The target is a YwgA family protein from Brevibacillus.

Target sequence: MLNRHAKIIRLIEIVGEVSGRKKLQKMVYIGKHLEMDFDERYEFHMYGPYSEELTLRVDELCNMGLLDEQMESKGAIHMYRYSLNETGHDFLKFHEVDFGSGERAILRMNEENSRFLELVSTILYFNHLPYEEMKGKIFTFKSKQRYTEEEIQKGQAFIEELRALMKEDGGSLLMQ

Starting minibinder sequence: MQTLREYLREVAESGVPLTEENFDLLLESVQIQMKRFEDGEPVAVSDNFPDIIRELAEEAYEEVEEERQ

Every structure and binding effect described here is a computed prediction, and nothing has been measured.

Round 1 makes V11L, E21D, L26Y and P50Q in the starting binder, the first baseline, and the variant is predicted to bind far worse. In the baseline, V11 rests on target A76 and I77, L26 on target I77 and P50 on target K144, while E21 hydrogen-bonds to target N113. The variant has no reliable placement, and no single substitution can be blamed.

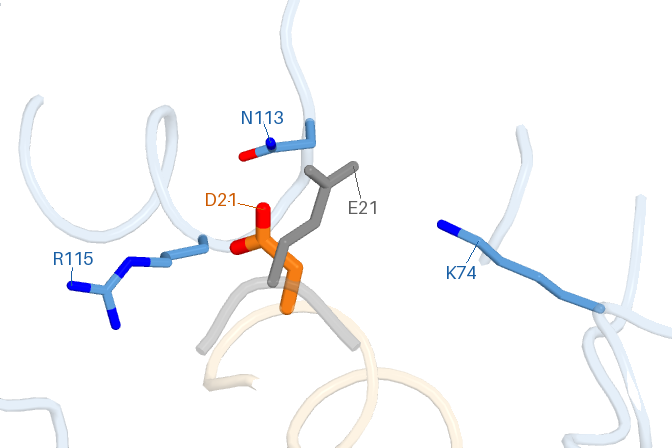
E21D overlaid on the baseline pose near target K74, N113 and R115, with the old side chain gray, the new one orange and target residues blue. Throughout, dashed lines are the polar contacts of just the one model drawn; the text goes by what most predictions agree on, which may be fewer bonds.

Round 2 tries I32N, which is superior by the score and enters the baseline. Isoleucine at this helix 2 position packs against target Y80, whereas asparagine only grazes it. A polar side chain may suit a partly exposed site, but the contacts alone do not explain the gain.

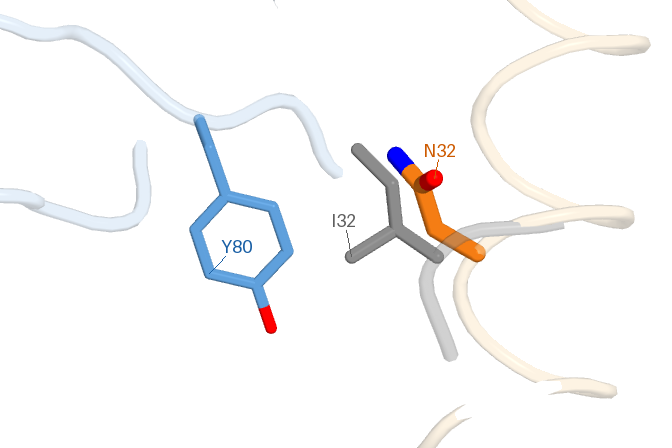
I32N beside target Y80.

Round 3 combines S14N, S46A, P50H and R54E, and the model finds binding much less likely. Baseline S14 and R54 hydrogen-bond to the target backbone at A76 and K144, respectively; P50 also meets K144, and S46 skims target M46. Disturbing those bonds could matter, but the variant's pose is too uncertain to tell.

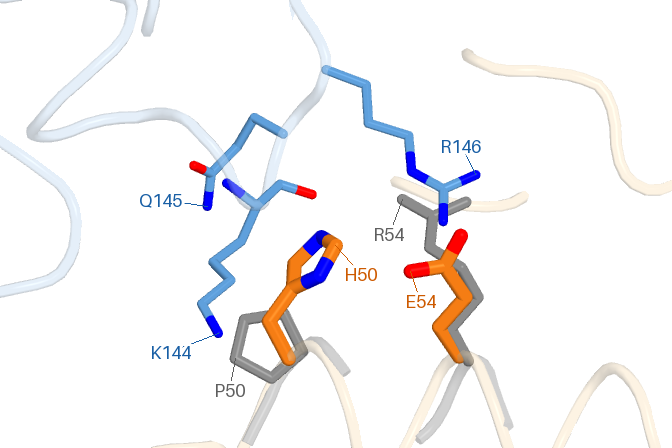
P50H and R54E overlaid on the baseline pose near target K144, Q145 and R146.

In round 4, R54Y alone is far inferior by the score. The helix 4 arginine bonds to the backbone of target K144 and lies against target R146 despite their like charges. With tyrosine, no dependable complex emerges, suggesting that arginine's reach and hydrogen bonding outweigh the repulsion.

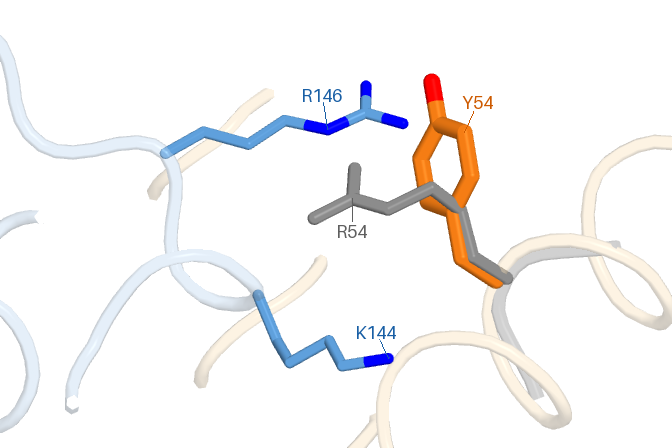
R54Y overlaid on the baseline pose beside target K144 and R146.

Round 5 introduces P50I, which is predicted to bind better and is kept. Proline in helix 4 touches target K144; isoleucine retains that contact and adds target Y47. The branched hydrocarbon probably fits between the aromatic ring and the nonpolar stem of the lysine.

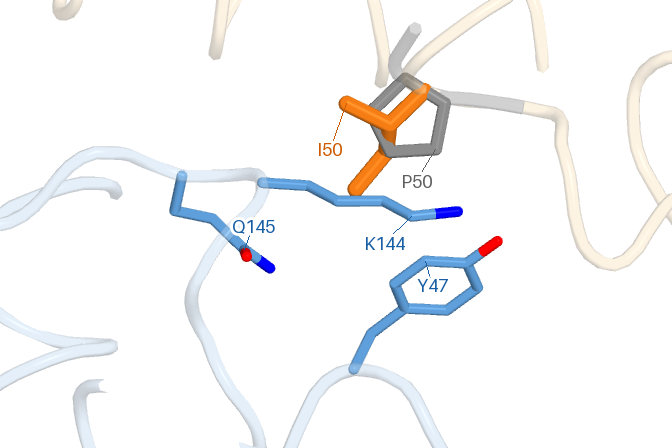
P50I with target Y47, K144 and Q145.

With S29T in round 6, the design is much less likely to bind, by the model. Both helix 2 side chains hydrogen-bond to the backbone of target H78, and threonine also packs against that residue. However, binder S14 loses its hold on target A76, and binder N32 leaves target Y80. The extra methyl may disturb a close fit.

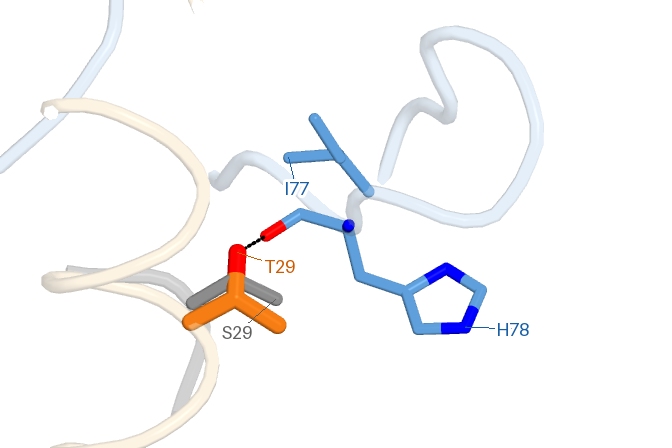
S29T beside target I77 and H78.

Round 7 tests N32W, and predicted binding is worse. Tryptophan keeps the contact with target Y80, adds a hydrogen bond to it and reaches target R21, while binder Q33 loses target H78. Its bulk may cost the neighbors more than the new contacts repay.

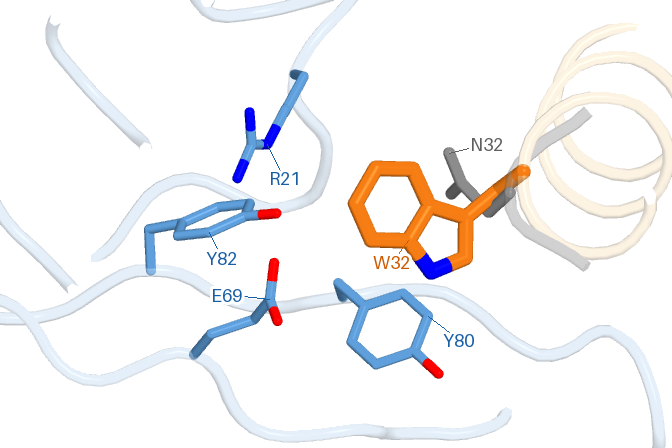
N32W among target R21, E69, Y80 and Y82.

Round 8 brings Q31E, R36K, E41I and P42E, which together are superior by the score and all carry forward. In helix 2, E31 brushes target Y47 where glutamine has no stable partner, and K36 gives up arginine's faint contact with target H78. Positions 41 and 42 in helix 3 stay off the interface. Binder E28 gains packing on target G20, and binder S29 on target I77 and H78, so the benefit may be indirect; its source is not isolated.

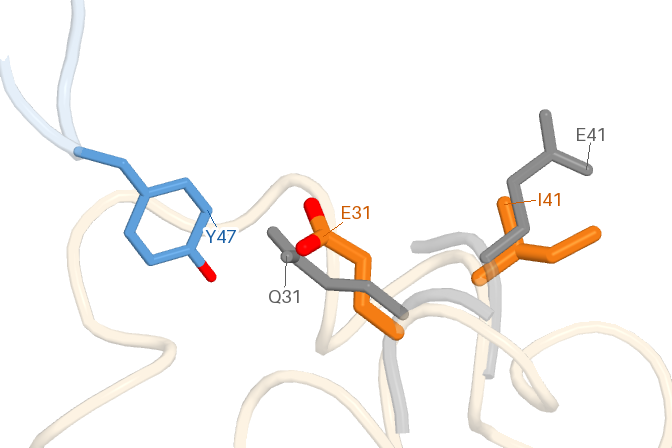
Q31E and E41I, with target Y47.

Round 9 pairs L26Y with N32W and is predicted to bind far worse. Baseline L26 and N32 sit against target I77 and Y80, respectively, but the variant cannot be placed with confidence. N32W alone costs less on an earlier baseline, which suggests that tyrosine at binder position 26 adds to the harm.

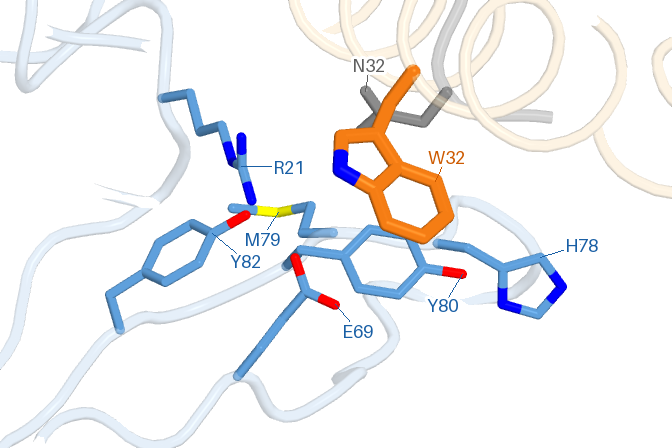
N32W near target R21, H78, M79 and Y80.

In round 10, N22E and N32V make binding much less likely, by the model. They replace a hydrogen-bond partner of target K74 and the residue resting on target Y80. Glutamate could in principle pair with that lysine, but no trustworthy pose supports this, and the two effects cannot be separated.

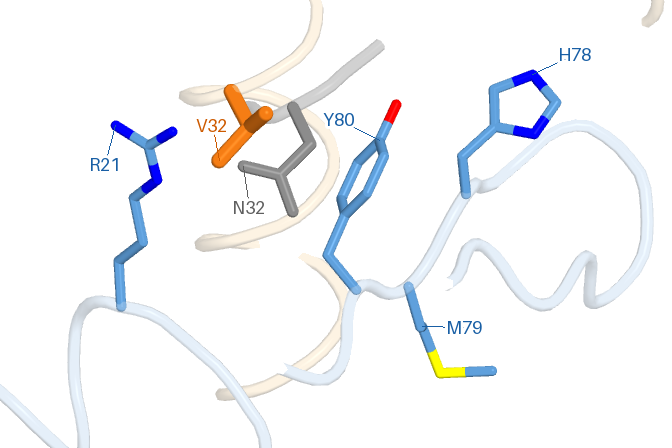
N32V near target R21, H78, M79 and Y80.

Round 11 makes M34A and A44V; the pair is predicted to bind better and joins the baseline. Neither position, in helices 2 and 3 respectively, holds a steady target contact before or after. The interface offers no explanation, though the binder's own packing may change.

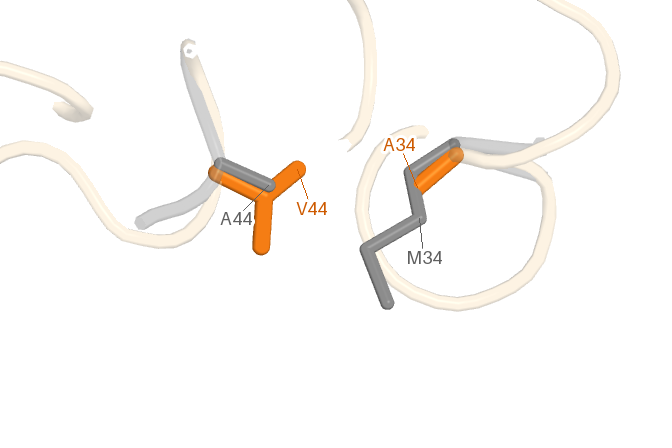
A44V and M34A, with no target residue close enough to draw.

F49N, in round 12, is far inferior by the score. The helix 4 phenylalanine only skims target Y47, and asparagine has no lasting target contact. Binder I50 also loses Y47, and binder E58 loses its salt bridge to target R146. The ring plausibly supports the helix that presents those residues.

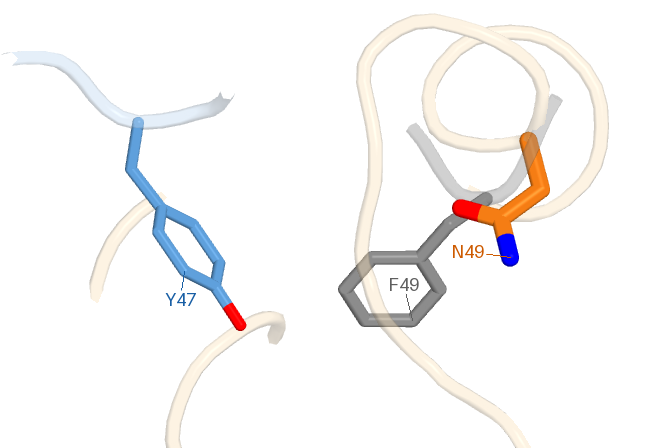
F49N beside target Y47.

Round 13 tries Y7A, leaving the design less likely to bind, by the model. The helix 1 tyrosine hydrogen-bonds to the backbone of target A76, whereas alanine simply touches target I77. The binder shifts, and its V11 and S14 both lose A76, so the tyrosine appears to help position this helix.

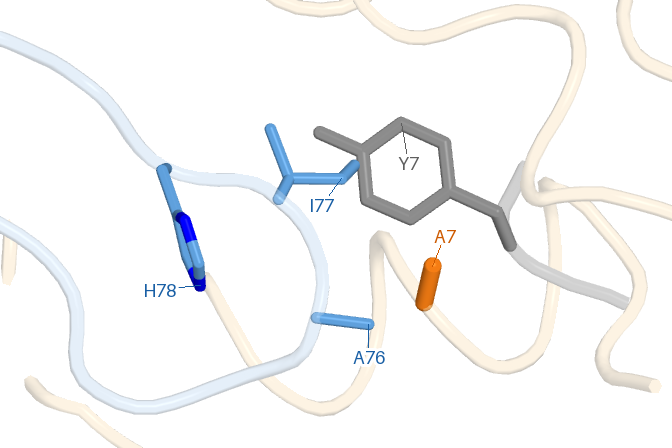
Y7A with target A76, I77 and H78.

Round 14 substitutes E31Y, and predicted binding is far worse. A salt bridge to target K22 gives way to packing against target K22, Q25, Y47 and Y50. The pose moves, and binder E20 loses its salt bridge to target R115. The added aromatic surface apparently cannot make up for the lost charge pairing.

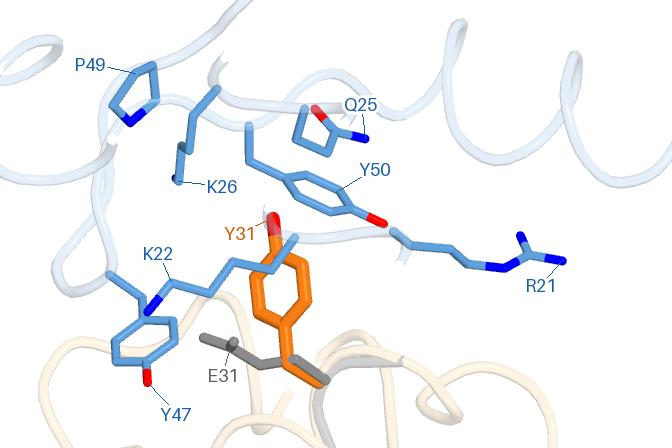
E31Y near target K22, Q25, Y47 and Y50, with the old binder overlaid on the new pose.

In round 15, V11I with L25I is inferior by the score. Binder position 11 keeps its contacts with target A76 and I77, but position 25 goes from packing on target M79 to merely grazing target K74, I77 and M79. Leucine's shape may fit better, although neither substitution is tested alone.

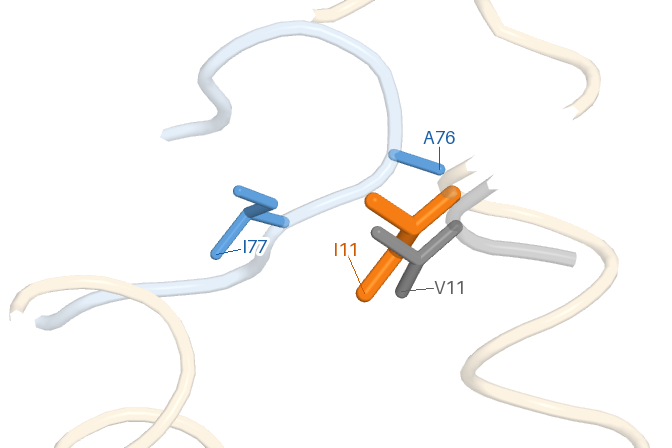
V11I against target A76 and I77.

Round 16 combines V11A, E21R, E28D and E31F, and binding becomes much less likely, by the model. Binder A11 scarcely reaches target A76 and I77, and binder R21 loses the bond to target N113. The shorter D28 trades bonds to the backbone of target R21 and K22 for a K22 salt bridge and a bond to target S114, while F31 swaps its charge pairing for packing. Any of these may contribute.

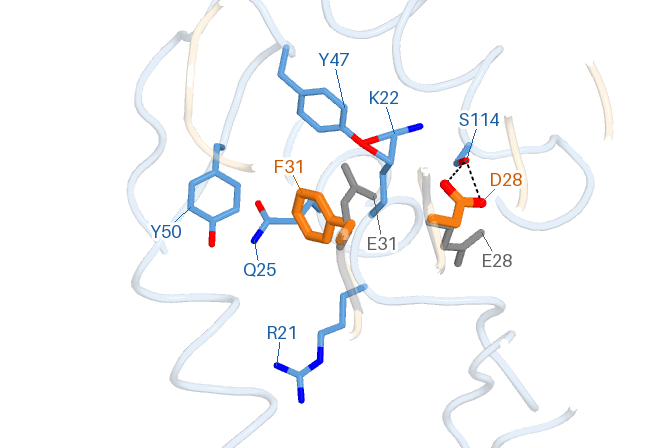
E31F and E28D near target R21, K22, Q25, Y50 and S114, with the old binder overlaid on the new pose.

Round 17 places V16D in a binder loop and is predicted to bind far worse. Valine leans on target K74; aspartate hardly meets target K74, G75 or A76, and forms no salt bridge. Binder S14 and E20 lose their bonds to target A76 and R146, respectively. Nonpolar packing seems more useful here than an opposite charge.

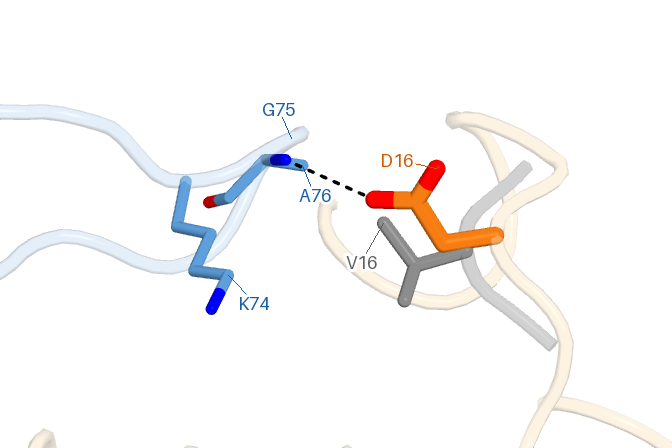
V16D near target K74, G75 and A76, with the old binder overlaid on the new pose.

Round 18 makes V11H, N22S, D47F and E58L, a set that is far inferior by the score. In the baseline these positions supply, in order, packing on target A76 and I77, a hydrogen bond to target K74, a backbone bond to target K144 and a salt bridge to target R146. The variant finds no convincing pose, leaving the cause unresolved.

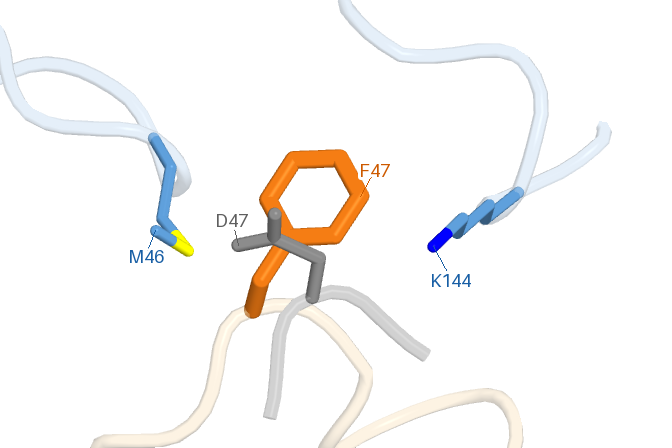
D47F near target M46 and K144.

The best design is the baseline from round 11, carrying Q31E, I32N, M34A, R36K, E41I, P42E, A44V and P50I. It is predicted to bind far better than the start, and its interface is modelled with confidence.

Final sequence: MQTLREYLREVAESGVPLTEENFDLLLESVENQAKKFEDGIEVVVSDNFIDIIRELAEEAYEEVEEERQ

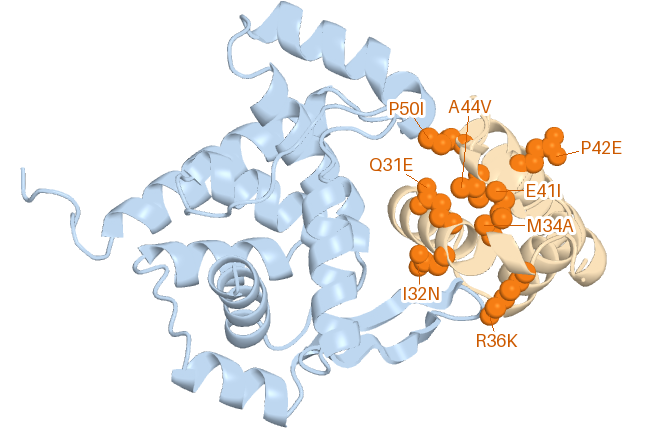
The final complex, with the target pale blue, the binder pale orange and side chains that differ from the start as orange spheres.

The predictions favor a close fit along target K74 to Y80. Binder V11, V16, L25 and L26 supply nonpolar packing, N22 bonds to target K74, and the hydroxyls of Y7, S14 and S29 bond to the target backbone. Serine is preferred over threonine at binder position 29, and asparagine over isoleucine or tryptophan at 32.

They also favor an acidic face on helix 2: binder E20 pairs with target R115 and R146, and E31 with target K22, while E21, D24 and E28 provide hydrogen bonds. Around target Y47, K144 and R146, the favored binder offers hydrophobic I50, acidic D51 and E58, and the long R54, with aromatic F49 as likely support. Several of these positions are never varied alone, so their roles rest on the modelled contacts.

By the model, the things to avoid are an aromatic ring at binder position 31 or 54, aspartate at 16, and loss of the ring at 7 or 49. Extra local contact tends not to pay when it displaces hydrogen bonds and salt bridges elsewhere.